A tyrosine projecting from a helix marks the aromatic end of this site on endoribonuclease YbeY from Bacillota. The rest is largely strands and loops rich in acidic side chains.

Target sequence: MKTRIDIEGPDEVTALFSRPVKEVSESILARHETDDKDITVSFYLEFVDDEYMLEVNKTYRNMDKTTDVLSFPALNCKEGTIIYNKCDIDYENNELFLGDILIATSKIYSQAESYNHSPLRECVFLASHGLLHLLGYDHEDKRSEEVMLAIQEEVLKELNYER

Starting minibinder, 80 residues: MEIRIERFSPRRRKLIRQLLKIVEQTGLDEEDPDFVELLEKVIEDPNNEDYVDEFVEYFEEHHPVFAFRLLRILRRLRRQ

Computed backbone of the complex, before any changes:
């Protein structure tokens, strides 16, 4: 399985966080292979400000609150199984698009301070959380939340993004 | 509906195909010629705020479930 991760945002933010986000995301995707090993699996991630995040969250979730990460799945994945039809494949690029992730840049820094983590660790934690949502994980109950957290912590530990 | 996209960059073509897939899921491209014309204008010039605003409002009014996916695609098309 090949991967393509498109990351956009302010230059100073992408300069700091793009490589760590790609490393963590590639590790997660390697655990979630498709049946077709020649397909490229992709997603889009954007660092945004709180104003834009509020606008999107209000429109999408019907809430007037800021949030730290939002995911917009393009597929109906279920608990890490990538479920797709042949029409979901972009045959020009041999690419299967998972969806979009938005991360509020300010929340990276404020939550890193609150949790006594580096901003780098907080960023990859948020990115991994968003990606697991694109892969069909949720945290609506305690068991589901524990599964997501276990995957995130394992990947962050393996890549030395915890401490 | 067939929209000629061969002249656009590979990245822009991919984004347009994602947009057209959402339109196909809604069925709007076959039922409303004014919508089809608006869609073509948005694809040709995604930086025209009047066309994009009209398109977003139209889509939100008729198919709110898909509106969020369109907003993401439109944002990325404008950055091209």
């Amino acid at each position: 399985m090949k991967t393509r991760i498109d990351i956009e945002g302010p230059d100073e933010v992408t300069a700091l966080f793009s490589r760590p986000v790609k490393e963590v995301s590639e590790s997660i995707l390697a655990r979630h292979e498709t049946d077709d090993k020649d397909i490229t699996v992709s997603f889009y991630l954007e660092f945004v400000d709180d104003e834009y995040m509020l606008e999107v969250n209000k429109t999408y979730r019907n809430m007037d609150k800021t949030t730290d990460v939002l995911s917009f799945p393009a597929l109906n994945c279920k608990e890490g199984t990538i479920i797709y039809n042949k029409c979901d494949i972009d045959y020009e690029n041999n690419e299967l698009f998972l969806g979009d992730i938005l991360i509020a840049t300010s929340k990276i820094y404020s939550q890193a301070e609150s949790y006594n983590h580096s901003p780098l660790r907080e960023c990859v934690f948020l990115a991994s959380h968003g990606l697991l949502h694109l892969l069909g994980y949720d945290h609506e109950d305690k068991r589901s939340e524990e599964v997501m957290l276990a995957i995130q912590e394992e990947v962050l530990k393996e890549l030395n993004y915890e401490r | 509906m067939e929209i000629r996209i061969e002249r656009f960059s590979p990245r822009r073509r991919k984004l347009i195909r994602q947009l057209l897939k959402i339109v196909e899921q809604t069925g709007l491209d076959e039922e409303d010629p004014d919508f089809v014309e608006l869609l073509e204008k948005v694809i040709e010039d995604p930086n025209n705020e009047d066309y994009v605003d009209e398109f977003v409002e139209y889509f939100e009014e008729h198919h709110p479930v898909f509106a969020f996916r369109l907003l993401r695609i439109l944002r990325r098309l404008r950055r091209q």

That tyrosine, the target's Tyr60, meets Phe68 in binder helix 4, while arginines further along the helix reach the target's strands. Binder helix 1 sets basic side chains against target Glu8 and the stretch from Asp88 to Glu95. All structures and binding effects described here come from computation, and none was measured. Each variant is made from, and compared with, the best design so far, called the parent.

## Variant 1

Together, p.Arg13Asn and p.Arg72His are predicted to diminish binding sharply. In the parent, binder Arg13 forms a salt bridge with target Glu92, and binder Arg72 with target Asp100. Removing positive charge opposite an acidic surface may be the cost, but the variant cannot be placed reliably and neither mutation is tested alone. The parent stays.

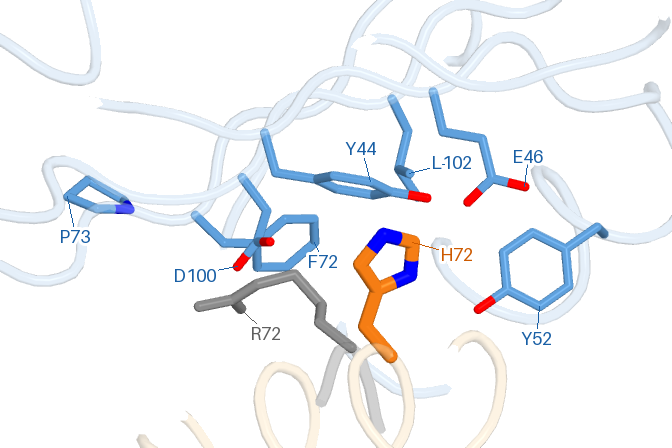
Binder p.Arg72His, with the old side chain in gray, the new one in orange, and target residues including Glu46, Tyr52 and Asp100 in blue. Each close-up shows one of several predicted models, with close polar atoms joined by dashes; the text goes by what most predictions agree on, which may be fewer bonds.

## Variant 2

Computed binding goes down with p.Arg13His and p.Arg76Trp, and both are dropped. Histidine, mostly uncharged, is unlikely to replace the salt bridge to target Glu92, and tryptophan puts a bulky ring where binder Arg76 lies against target Tyr44. Either could matter, since the new binding geometry is uncertain.

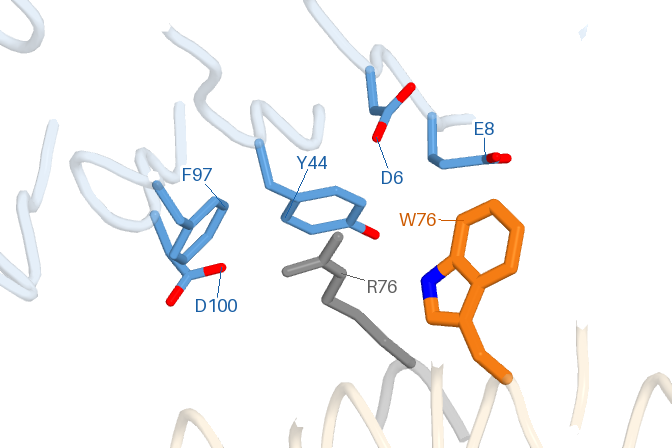
Binder p.Arg76Trp near target Asp6, Glu8 and Tyr44.

## Variant 3

With p.Phe68Thr and p.Arg75Lys, the modelled interaction gets much weaker. The parent's Phe68 rests against target Tyr60 and Phe72, while its Arg75 pairs with target Glu46 and leans on Tyr52. Threonine offers less nonpolar surface, and lysine keeps the charge with less reach. No dependable model of the complex separates these explanations, and neither mutation is kept.

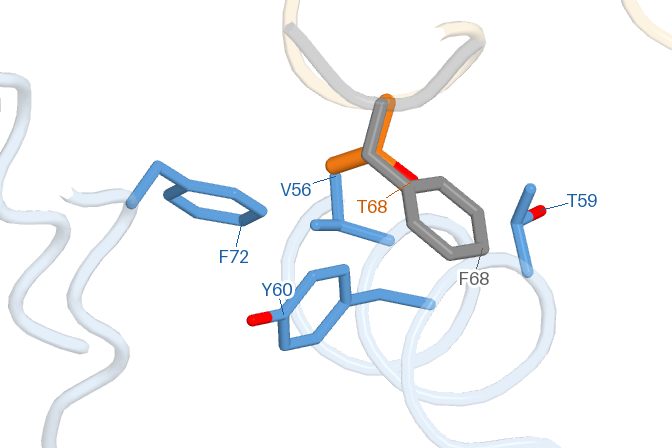
Binder p.Phe68Thr, overlaid on the parent's pose, with target Val56, Tyr60 and Phe72.

## Variant 4

The pair p.Arg13Trp and p.Arg79Phe is predicted to diminish binding, so the starting design remains the parent. Aromatic rings replace arginines that pair with target carboxylates: Glu92 for binder position 13, and Glu8 and Glu46 for position 79. Lost charge attraction is a plausible cause, though where this variant sits is unresolved.

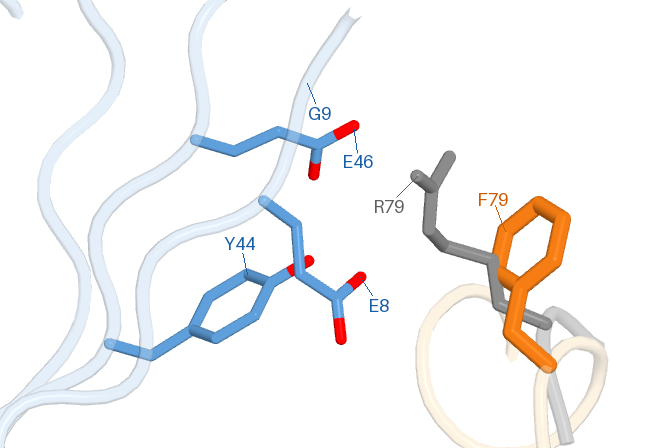
Binder p.Arg79Phe, superimposed on the parent's pose, with target Glu8, Tyr44 and Glu46.

## Variant 5

On its own, p.Gln18Arg is predicted to boost binding. The glutamine in binder helix 1 lies against target Phe97. Arginine keeps that contact and adds a salt bridge to target Glu95, probably because its long chain can cover the ring while its charged tip reaches the acid. Elsewhere, binder Val65 gains contact with target Tyr60. This variant becomes the parent.

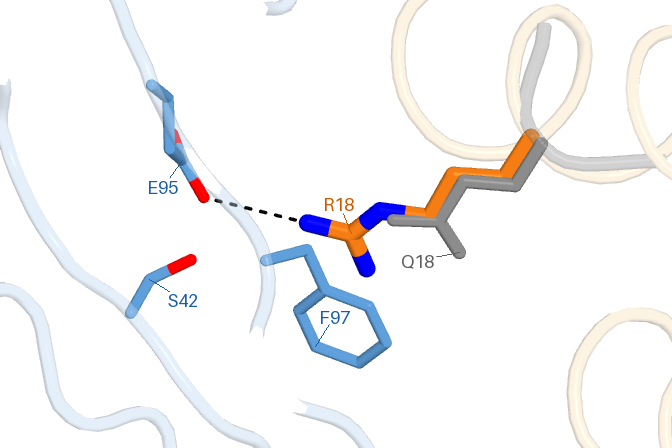
Binder p.Gln18Arg beside target Ser42, Glu95 and Phe97.

## Variant 6

Computed binding is about unchanged by p.Phe68Val. The parent's phenylalanine touches target Val56, Tyr60 and Phe72; valine still meets the aromatic residues and trades Val56 for Thr59. A smaller hydrophobic side chain therefore seems sufficient in this background. With no clear gain, the parent keeps Phe68.

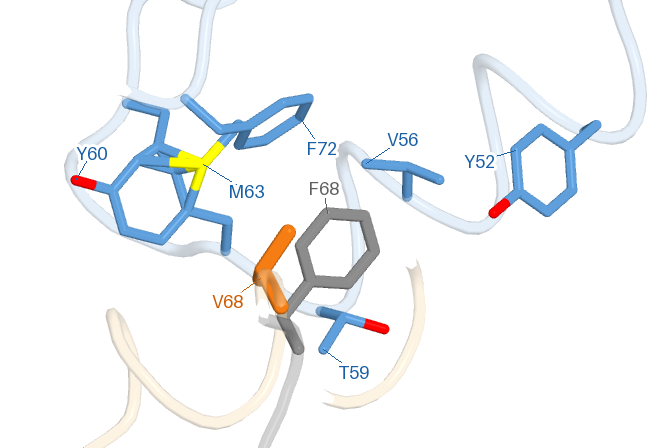
Binder p.Phe68Val among target Val56, Thr59, Tyr60 and Phe72.

## Variant 7

Combining p.Arg18Phe with p.Phe68Gln makes the modelled interaction far weaker, and the pair is discarded. Phenylalanine cannot form binder Arg18's salt bridge to target Glu95, and glutamine brings a polar amide to the position facing target Val56, Tyr60 and Phe72. Both could contribute, but no trustworthy placement emerges to show how.

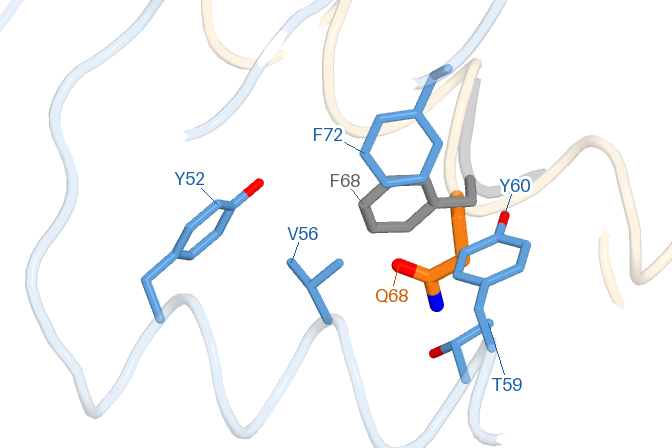
Binder p.Phe68Gln, laid onto the parent's pose, with target Val56, Tyr60 and Phe72.

## Variant 8

With p.Arg79Lys, the modelled interaction holds roughly steady. Lysine near the end of binder helix 4 preserves the salt bridges to target Glu8 and Glu46, although binder Val65 loses touch with target Tyr60. Positive charge appears to matter more here than the shape of the group carrying it. The parent retains Arg79.

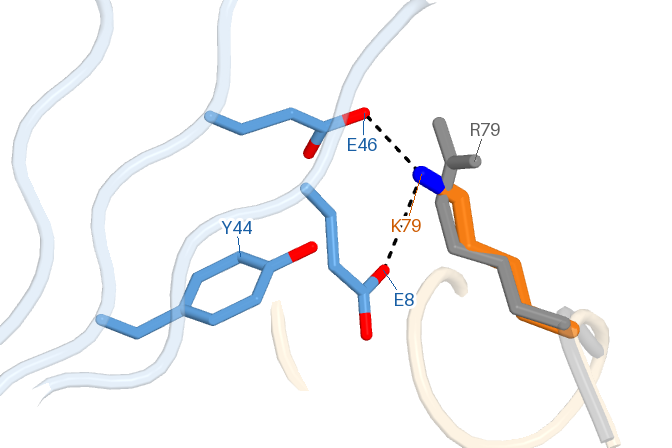
Binder p.Arg79Lys facing target Glu8, Tyr44 and Glu46.

## Variant 9

The mutations p.Arg18Lys and p.Arg72Glu send computed binding steeply down and are not carried forward. In this parent, binder Arg72 bridges target Glu46 and Asp100, hydrogen-bonds to Tyr52 and touches Leu102. Glutamate would probably be repelled by those acids. The shorter lysine at binder position 18 may also reach target Glu95 less easily, but the variant's arrangement is too uncertain to tell.

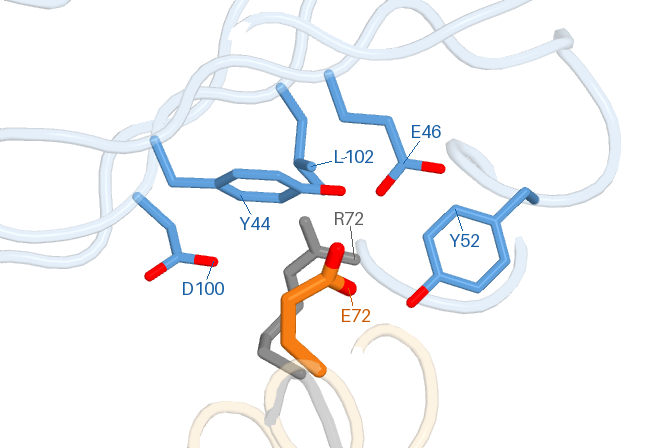
Binder p.Arg72Glu, overlaid on the parent's pose, with target Glu46, Tyr52, Asp100 and Leu102.

## Variant 10

Together, p.Arg11Glu and p.Arg72Leu are predicted to boost binding greatly. The charge reversal at binder position 11 exchanges a salt bridge with target Glu8 for one with target Arg4, despite the like charge of nearby Asp6. Binder Leu72 gives up the arginine's polar contacts and simply rests against target Asp100.

Binder Glu60, in helix 3, now hydrogen-bonds to target Tyr60, and both it and binder Pro64 lie against that residue. Contact is lost between binder Val65 and target Tyr60, and binder Arg75 stops packing against target Tyr52. The gain may reflect this wider resettling, and neither mutation can take sole credit. Both enter the new parent.

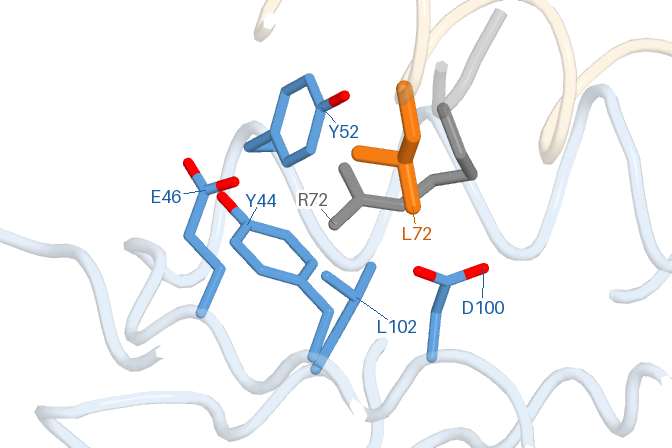
Binder p.Arg72Leu near target Tyr44, Glu46, Asp100 and Leu102.

## Variant 11

The modelled interaction gets stronger with p.Lys14Arg and p.Val65Leu, and both are kept. Binder Arg14 retains the lysine's salt bridge to target Glu95 and adds one to Asp6, while lying against the like-charged target Arg4. Binder Leu65 contacts target Phe72, as the valine does in the parent. Binder Leu71 and Arg75 gain packing against target Tyr60 and Tyr52, respectively. Broader charge pairing, snugger packing or both could explain the result.

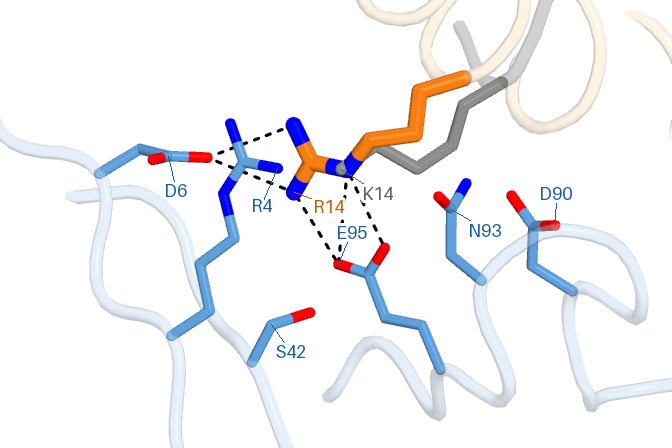
Binder p.Lys14Arg among target Arg4, Asp6 and Glu95.

## Variant 12

When p.Arg17Ile accompanies p.Phe68Val, computed binding goes down. Binder Ile17 touches target Asp90 and Glu92 but cannot form the arginine's salt bridges with them. Binder Val68 keeps target Val56, Tyr60 and Phe72 but loses Tyr52 and Leu102. The earlier tolerance of valine points toward position 17, although Phe68 reaches further in this parent and may now be harder to replace. The parent is unchanged.

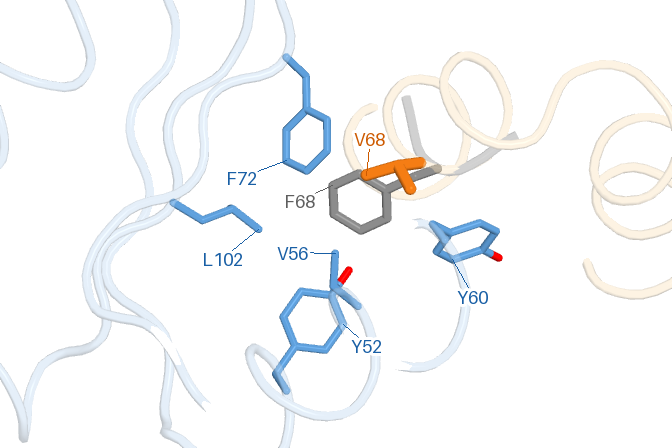
Binder p.Phe68Val with target Tyr52, Val56, Tyr60, Phe72 and Leu102.

## Variant 13

Introducing p.Leu71Ile and p.Arg79Met leaves the modelled interaction much weaker, so neither is retained. Binder Leu71 lies against target Tyr60, whereas isoleucine only grazes Tyr52. Binder Met79 touches target Glu8 but loses the salt bridges to Glu8 and Glu46 and the hydrogen bond to Tyr44. Binder Pro64, Leu65 and Arg69 also lose contacts with the target's aromatic patch, suggesting that helix 4 sits less well overall.

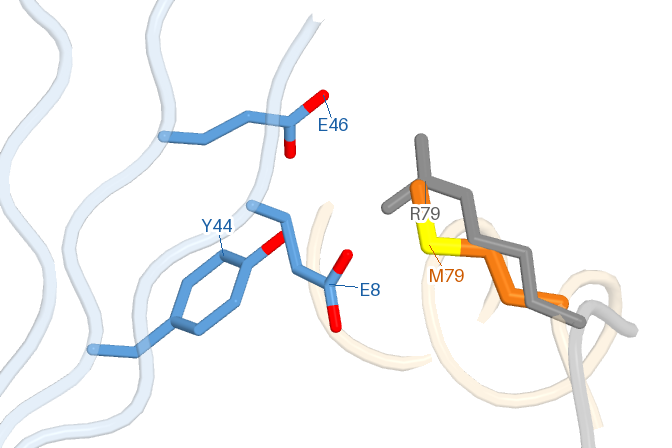
Binder p.Arg79Met beside target Glu8, Tyr44 and Glu46.

## Variant 14

On its own, p.Arg75Trp is predicted to diminish binding severely. Tryptophan still lies against target Tyr52, but the hydrogen bond to that residue and the salt bridge to target Glu46 disappear. Binder Glu60 and Leu71 also stop packing against target Tyr60. A large ring seems a poor substitute for arginine's polar interactions here, and Arg75 stays.

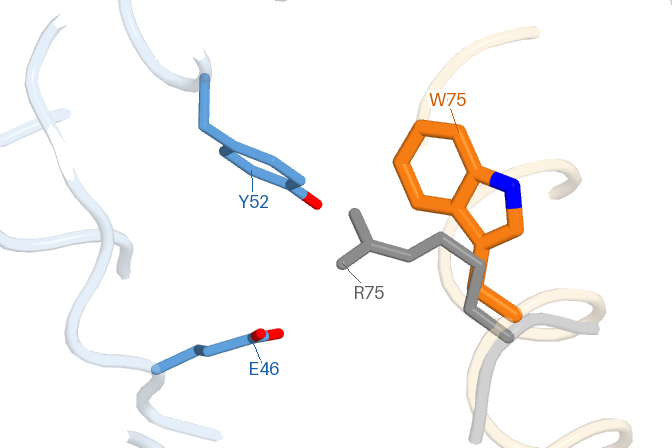
Binder p.Arg75Trp next to target Glu46 and Tyr52.

## Variant 15

Computed binding goes down with p.Lys21Ile and p.Pro64Ala. Binder Lys21 pairs with target Asp88 and hydrogen-bonds to the backbone of Cys87, whereas isoleucine merely touches Asp88 and Asp90. Alanine at binder position 64 hardly reaches target Tyr60, against which the proline rests. New hydrogen bonds from binder Gln25 to target Asp88 and the Ala74 backbone apparently do not compensate. Neither mutation is kept.

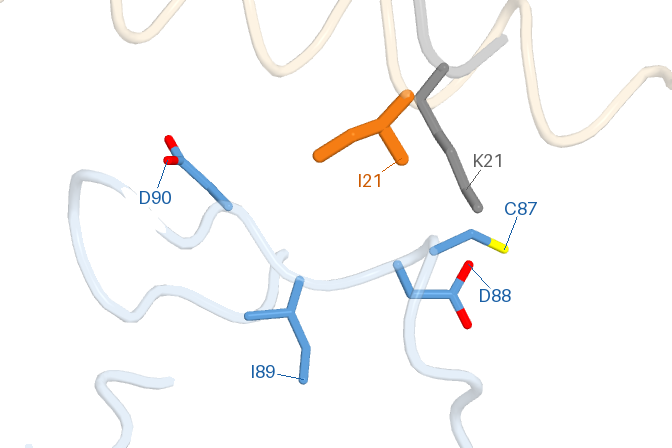
Binder p.Lys21Ile near target Cys87, Asp88, Ile89 and Asp90.

## Final design

The best design is variant 11, which carries p.Arg11Glu, p.Lys14Arg, p.Gln18Arg, p.Val65Leu and p.Arg72Leu. Its predicted binding is far stronger than that of the starting design, and its interface is modelled with confidence.

Final sequence: MEIRIERFSPERRRLIRRLLKIVEQTGLDEEDPDFVELLEKVIEDPNNEDYVDEFVEYFEEHHPLFAFRLLLILRRLRRQ

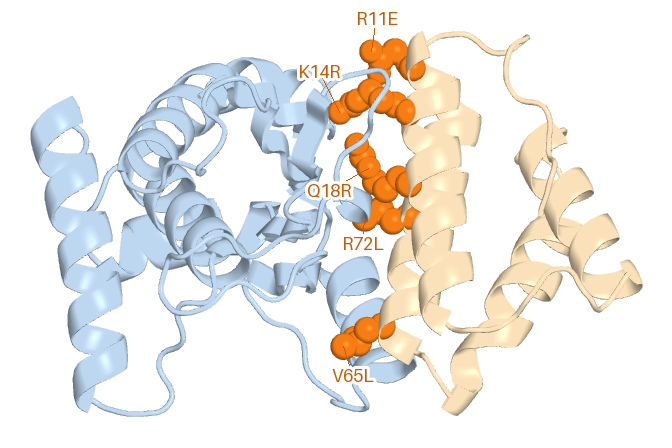
The whole final complex, with the target in pale blue, the binder in pale orange and side chains that differ from the start as orange spheres.

## What the target wants

The predictions favor a mostly basic helix 1. Binder Arg13, Arg17 and Lys21 meet target Asp88, Asp90 and Glu92, while binder Arg14 and Arg18 converge on target Glu95. Of these, only Arg18 has its benefit isolated. The exception in charge is binder Glu11, opposite target Arg4.

On helix 4, they favor nonpolar side chains at positions 64, 65, 68 and 71 against target Tyr60 and Phe72, with binder Glu60 adding a hydrogen bond from helix 3. Further along, they favor arginine at 75 and 76 and either arginine or lysine at 79, facing target Asp6, Glu8 and Glu46. Not every nearby acid needs another positive partner: leucine at binder position 72 does well in combination with Glu11.

The clearest substitution to avoid is tryptophan at binder position 75. On the less direct evidence of paired mutations, the predictions also disfavor polar residues at 68, an acid at 72, trimming or reshaping the side chains at 64 and 71, and removing the positive charge at 13, 17, 18, 21, 76 or 79.